A nanobody against Alt a 1, swap by swap

Alt a 1 is the major allergen of the mould Alternaria alternata. The site considered here spans a set of its beta strands, the neighbouring loops and the C-terminal tail. All structures and binding outcomes described are computed predictions, and none comes from an assay.

Target sequence: MQFTTIASLFAAAGLAAAAPLESRQDTASCPVTTEGDYVWKISEFYGRKPEGTYYNSLGFNIKATNGGTLDFTCSAQADKLEDHKWYSCGENSFMDFSFDSDRSGLLLKQKVSDDITYVATATLPNYCRAGGNGPKDFVCQGVADAYITLVTLPKSS

Starting nanobody: QVQLVESGGGLVQPGGSLRLSCAASGFTFSDYTLTWVRQAPGKGPEWIADISYKGNTYRDDSTKGRFTISRDNAKNTLYLQMTSLKPEDTALYYCTALGLADSPYGETRLYRGPGTQVTVSS

Folding the sequences together gives this model.
């Protein structure tokens, strides 16, 4: 399975060639970053809270923003999904995610090589409505795409 | 100015225990998710345990329950209690701090300290 290196999942070879982020946005005009070798689009969020507090099902799509072919689904199901626990995306677990239910936060962790791990965070705006299986059953759906910017761990000094 | 400073490492015999600390300053500690990472010579970084800003914890199965992460927001300090140490636990241990985004377009803020060496050897 490691014959498919993590780099092949970006289809565009830009990740290796664009190691440092291009000079990054400042706070002028509050710009948003929606394209880049290190920016992924998160969409199609879905979650179910059978008791209104924890998820038992959670999922979303990840798509490259740099013209690459990365396009897949991350999801997890259990009797009770735990906040801040790392769950694997997809069949070739090169990427893990975790979530924060209070802030609708998503964390991504992607191991690109033995020496390089990327992390990222964003909120996943969503709206929850009655799920129909009891008074606390809720189904939550994304109301906007999120764009998550990956950063590598800083090198030790 | 952000600082993370680890301490508590050292030389310990197999089966021993250590408690690592990570003292933080320069940011609102209680708003960050904190992580212990280790890196052995010639190997990539290994994420050991996380603790969220709300205190939810996650521990990687590779330590098989021997390590416990905790935080004290009043002291701006992250801890890792290590027990039943084995030679394969020898590594540089460092903490990281990840600021959760406040929007779907947020910048990812990640900081790390210089680390503290743990050496498990007879």
């Amino acid at each position: 399975m490691q014959f498919t290196t993590i780099a092949s999942l970006f289809a565009a070879a830009g990740l290796a060639a664009a190691a440092p982020l291009e000079s990054r946005q400042d706070t002028a005009s509050c710009p948003v970053t929606t394209e880049g070798d290190y920016v992924w689009k998160i969409s199609e969020f879905y979650g179910r809270k059978p008791e209104g507090t924890y998820y038992n099902s959670l999922g979303f799509n990840i798509k490259a923003t740099n013209g690459g072919t990365l396009d897949f689904t991350c999801s997890a199901q259990a009797d009770k999904l735990e906040d801040h626990k790392w769950y694997s995306c997809g069949e070739n677990s090169f990427m893990d995610f975790s979530f924060d239910s209070d802030r609708s936060g998503l964390l991504l962790k992607q191991k690109v090589s033995d020496d390089i791990t990327y992390v990222a965070t964003a909120t996943l705006p969503n709206y929850c409505r009655a799920g129909g299986n009891g008074p606390k059953d809720f189904v939550c759906q994304g109301v906007a795409d999120a764009y998550i910017t990956l950063v590598t761990l800083p090198k030790s000094s | 100015q952000v600082q993370l400073v680890e301490s508590g490492g050292g030389l310990v015999q197999p089966g021993g225990s250590l408690r690592l600390s990570c003292a933080a300053s320069g940011f609102t500690f209680s708003d960050y998710t904190l992580t212990w990472v280790r890196q052995a010579p010639g190997k990539g970084p290994e994420w050991i345990a996380d603790i969220s800003y709300k205190g939810n914890t996650y521990r990687d199965d590779s330590t098989k329950g021997r390590f416990t992460i905790s935080r004290d927001n009043a002291k701006n300090t992250l801890y890792l209690q290590m027990t039943s140490l084995k030679p394969e636990d020898t590594a540089l241990y460092y903490c990281t701090a990840l600021g959760l985004a406040d929007s779907p377009y947020g910048e990812t803020r990640l900081y790390r300290g210089p680390g503290t060496q743990v050496t498990v050897s007879s």

Residues are numbered sequentially along each chain, without an antibody numbering scheme. Each mutant is made from and compared with the current lead, initially the starting nanobody.

T33F, in CDR1, is predicted to stabilize the complex. The threonine has no lasting contact, whereas phenylalanine rests against target Trp86 and Leu107. Its ring probably covers a hydrophobic patch that the shorter side chain cannot reach. The swap is kept.

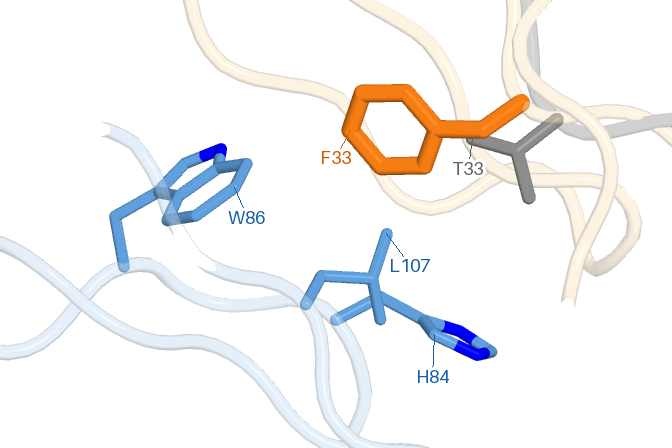
T33F beside target His84, Trp86 and Leu107, with the old side chain gray, the new one orange and target residues blue. Only one of the repeated predictions is pictured each time, with dashes for its possible hydrogen bonds; the discussion ignores those that don't recur across predictions.

With G99K, in CDR3, computed binding goes up. Both residues only graze target Thr121, so local contacts do not explain the gain. Elsewhere, binder Gly44 and Pro45 pick up target Asp115 and Lys155, respectively, while CDR3 gives up some contacts. This mutant becomes the current lead.

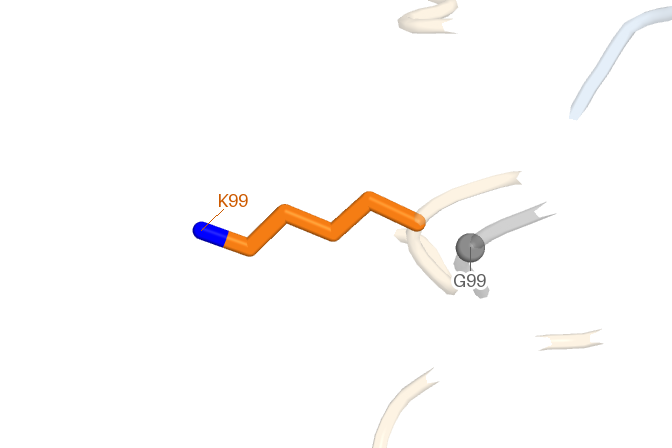
G99K, with no target residue near enough to draw.

The modelled interface improves with Y58N, in CDR2. Asparagine retains the tyrosine's contact with target Trp86 and adds a hydrogen bond to the backbone of target His84. A compact amide seems to suit this loop better than a large ring, and the swap is carried forward.

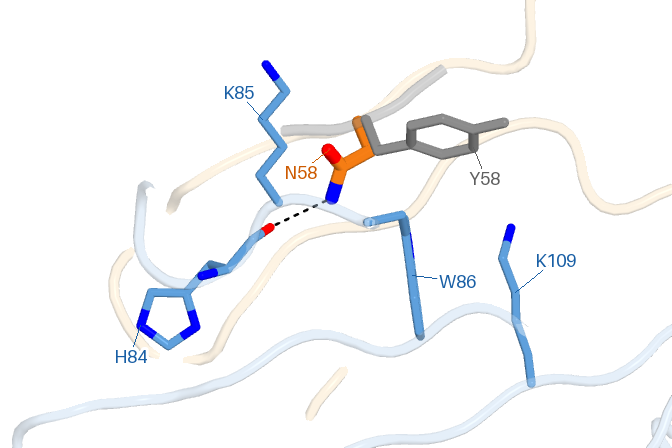
Y58N with target His84, Lys85, Trp86 and Lys109.

S52K, also in CDR2, is predicted to destabilize the complex severely. Serine sits against target His84, but the lysine mutant cannot be placed reliably on the target. There may be too little room for a long, charged side chain. Serine stays.

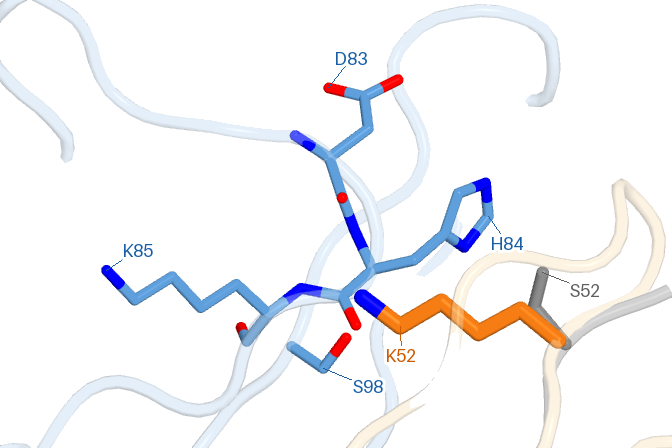
S52K overlaid on the earlier pose, near target Asp83, His84 and Lys85.

For P104D, in CDR3, the predicted effect is strongly negative. Proline nestles against target Pro125 and Ala146 and makes a main-chain hydrogen bond with target Tyr147. The mutant has no dependable binding mode, perhaps because a carboxylate fits poorly on this nonpolar patch near target Asp145. It is dropped.

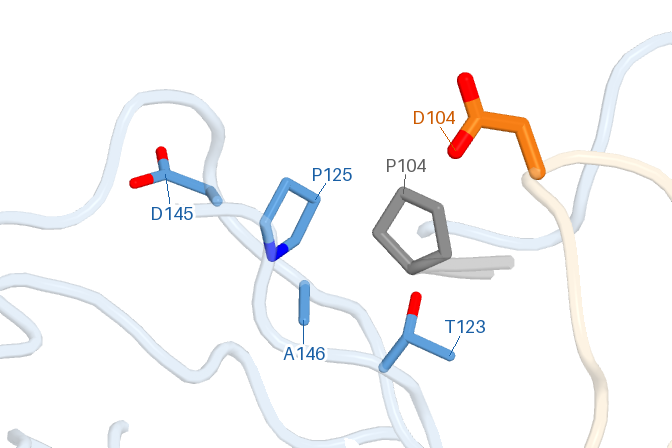
P104D overlaid on the earlier pose, near target Pro125, Asp145 and Ala146.

Computed binding goes down sharply with L110K, late in CDR3. Leucine lies against Val151, Leu153 and Pro154 of the target's tail, while the lysine mutant's position is uncertain. Burying a charge among these hydrophobic residues is probably costly, and leucine remains.

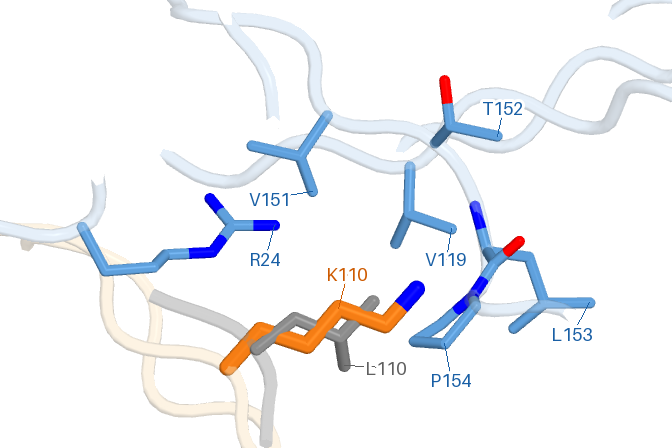
L110K overlaid on the earlier pose, near target Val151, Leu153 and Pro154.

With K54S, in CDR2, the modelled interface deteriorates. Lysine forms a salt bridge with target Asp102, whereas serine merely brushes target His84. Binder Asp31 gains a salt bridge with target Arg103, but that apparently does not compensate. The current lead stands.

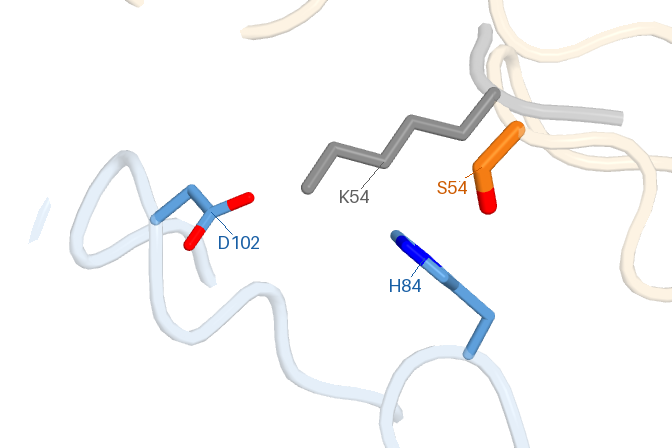
K54S with target His84 and Asp102.

T108K, in CDR3, has a large negative predicted effect. Threonine touches target Ala120 and Val151 and hydrogen-bonds to the backbone of target Thr121 and Thr149. The mutant gives no trustworthy structure, but lysine seems unlikely to reproduce such a close fit. It is discarded.

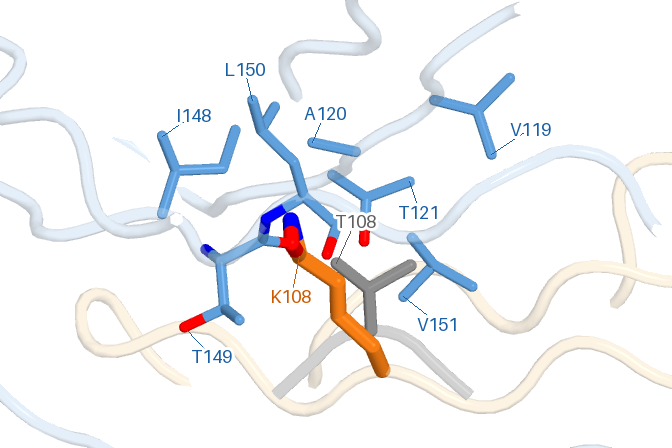
T108K with target Ala120, Thr121, Thr149 and Val151.

L110R is predicted to destabilize the complex greatly. The mutant finds no convincing placement, so nothing can be identified that replaces leucine's contact with the target's tail. As with lysine, a positive charge on a hydrophobic surface is the likely problem. Leucine is retained.

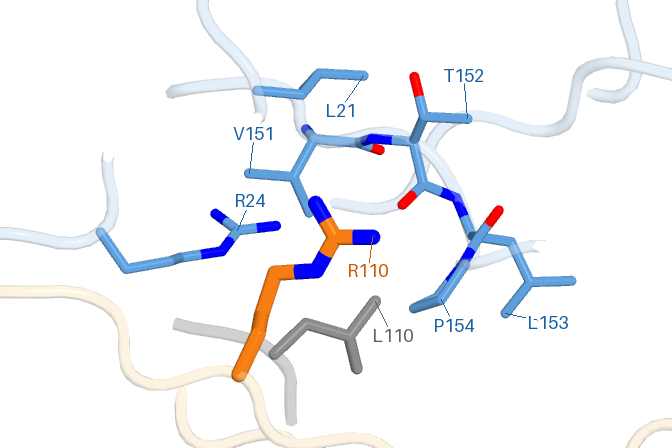
L110R overlaid on the earlier pose, near target Val151, Leu153 and Pro154.

With T108L, computed binding goes down steeply. Leucine contacts target Val119, Ala120, Thr121 and Val151 but cannot make threonine's side-chain hydrogen bonds. Binder Gly106 also loses its main-chain bond to target Thr149. Broader packing appears a poor substitute for these bonds, and threonine stays.

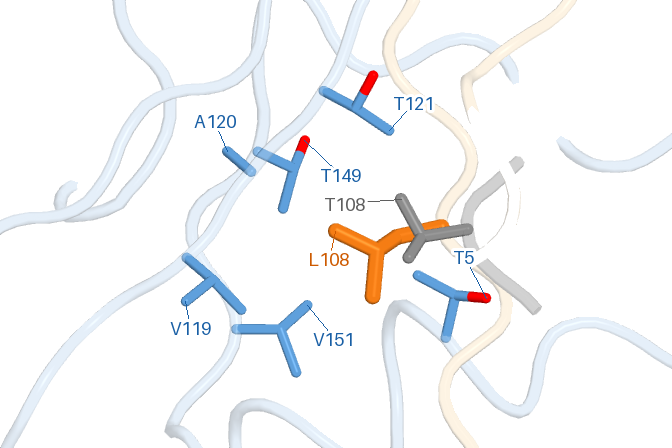
T108L with target Val119, Ala120, Thr121, Thr149 and Val151.

E107P, in CDR3, leaves computed binding essentially unchanged. Glutamate has no steady partner, and proline only skims target Thr149. The position seems tolerant, even though binder Gly106 again loses its main-chain bond to that residue. The swap is not adopted.

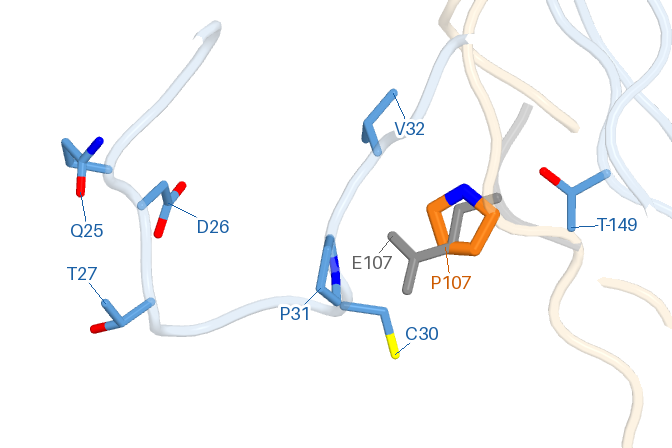
E107P with target Pro31, Val32 and Thr149.

The predicted effect of T108V is negative. Valine has nearly threonine's shape and still touches target Ala120 and Val151, but the hydrogen bonds to target Thr121 and Thr149 disappear. This suggests that the hydroxyl itself matters, and that extra bulk adds to the heavier penalties for leucine and lysine. The current lead is unchanged.

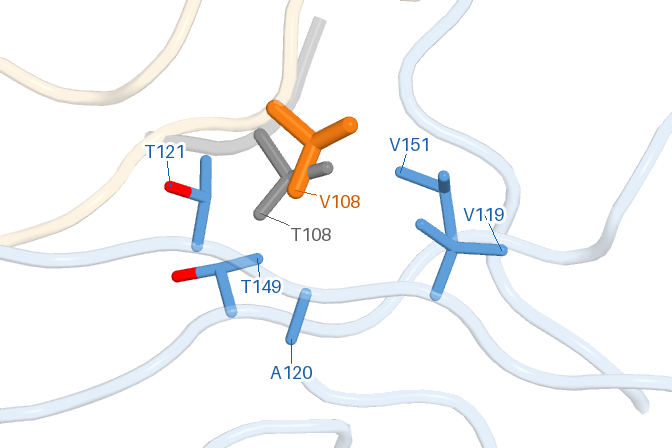
T108V with target Ala120, Thr121, Thr149 and Val151.

The modelled interface deteriorates badly with D102G, in CDR3. The binder's aspartate lightly touches target Arg103 and Thr123, and glycine keeps only the latter contact. Such faint contacts do not explain the size of the loss, though glycine may loosen the loop. Aspartate is kept.

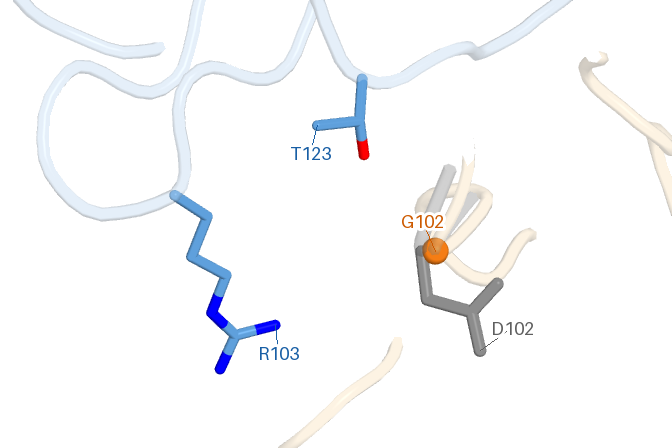
D102G with target Arg103 and Thr123.

G106R, further along CDR3, is predicted to destabilize the complex strongly. Glycine's backbone hydrogen-bonds to target Tyr147 and Thr149, whereas arginine holds no lasting contact. Binder Ser103 also loses its main-chain pairing with target Thr123. A large side chain probably prevents the loop from lying along the target strand, and the mutant is set aside.

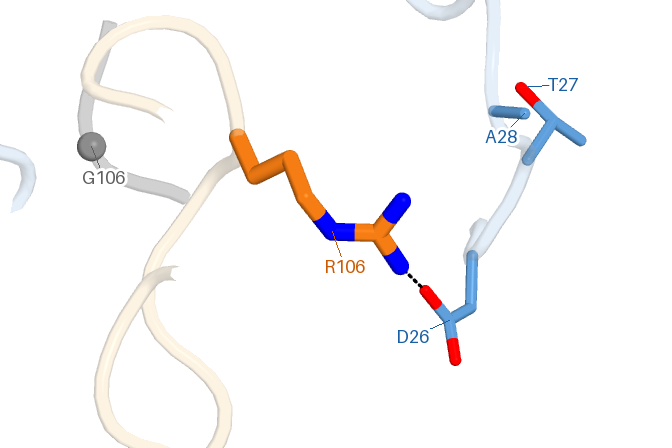
G106R with the old binder overlaid on the new pose, near target Asp26, Thr27 and Ala28.

For L98V, near the start of CDR3, computed binding goes down a long way. Leucine grazes target Leu107 and Val119, and valine grazes target Leu107 and Thr121, a difference that hardly accounts for the result. Binder Leu110 loses touch with target Leu153, so the effect may be indirect. Leucine remains.

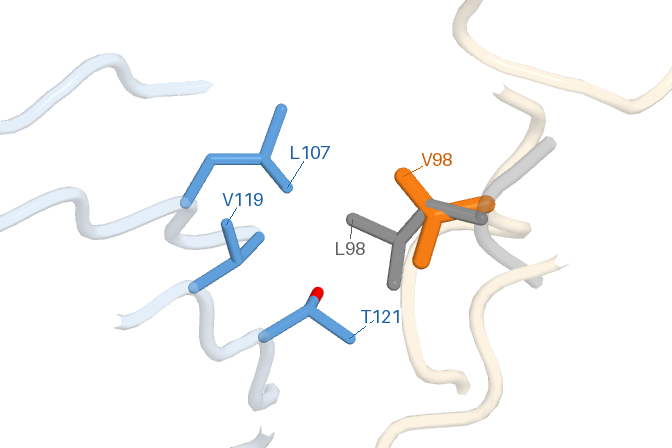
L98V with target Leu107, Val119 and Thr121.

P104E has a heavily negative predicted effect. Proline's fit against target Pro125 and Ala146 gives way to a complex that cannot be modelled with confidence. Glutamate's extra length offers no rescue over aspartate, which suggests that negative charge is unwelcome here. The swap is dropped.

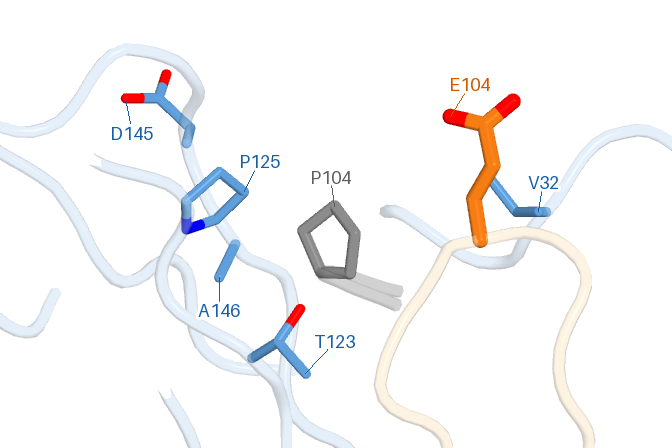
P104E overlaid on the earlier pose, near target Pro125, Asp145 and Ala146.

With L100R, in CDR3, the predicted effect is about neutral. Like leucine, arginine lies against target Arg103, and it adds a salt bridge to target Asp100. However, it brings like charges together, and binder Tyr53 loses its hold on that same aspartate. Gains and losses plausibly cancel, and the current lead stands.

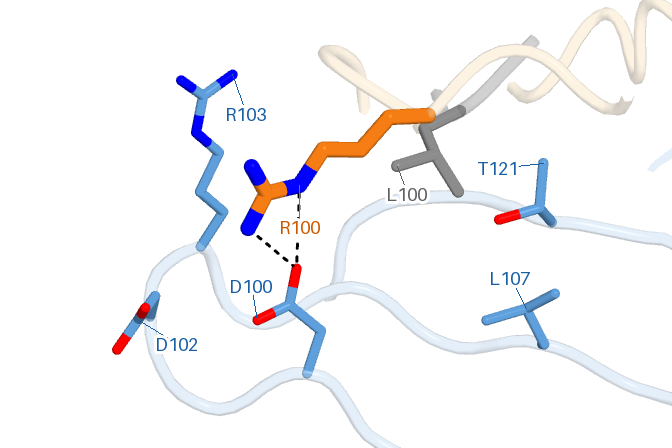
L100R with target Asp100, Asp102 and Arg103.

Computed binding goes down with P104G. Glycine preserves the main-chain bond to target Tyr147 but gives up proline's packing against target Pro125 and Ala146. The loss is smaller than with either acid, consistent with removing a useful, rigid ring without adding a charge. Proline stays.

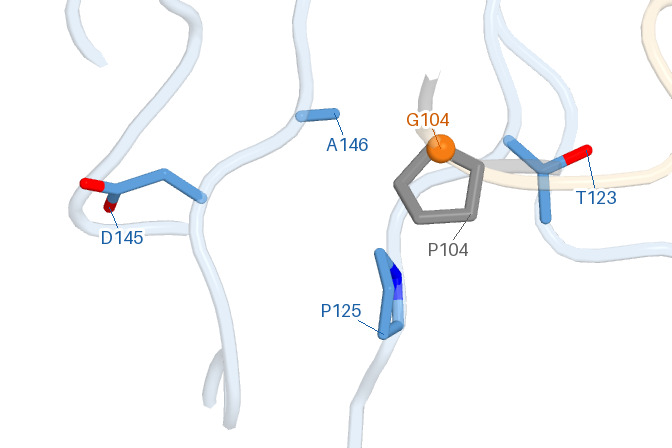
P104G with target Thr123, Pro125 and Ala146.

The best design overall combines T33F, G99K and Y58N. Its predicted binding is far better than the starting nanobody's, and its interface is modelled with confidence.

Final nanobody: QVQLVESGGGLVQPGGSLRLSCAASGFTFSDYFLTWVRQAPGKGPEWIADISYKGNTNRDDSTKGRFTISRDNAKNTLYLQMTSLKPEDTALYYCTALKLADSPYGETRLYRGPGTQVTVSS

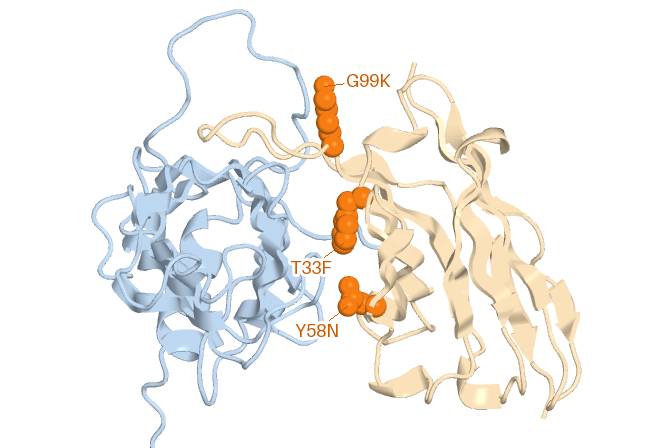
The whole final complex, with the target pale blue, the binder pale orange and the side chains changed by T33F, G99K and Y58N as orange spheres.

The predictions favor a binder whose CDR3 lies closely along the target's strands. That means proline at binder position 104 against target Pro125 and Ala146, glycine at 106 for backbone pairing, a small hydroxyl-bearing threonine at 108, and hydrophobic leucine at 110 against the tail. Binder Leu98, Lys99 and Asp102 are also preferred, for reasons their contacts leave unclear.

In the other binder loops, the predictions favor an aromatic ring at 33 against target Trp86 and Leu107, a small residue at 52 and an amide at 58 beside target His84, and a positive charge at 54 facing target Asp102. The swaps to avoid put acids at binder position 104, long positive side chains at 52, 106, 108 or 110, purely hydrophobic ones at 108, or glycine at 102 or 104. Binder positions 100 and 107 each tolerate the swap tried, without predicted benefit.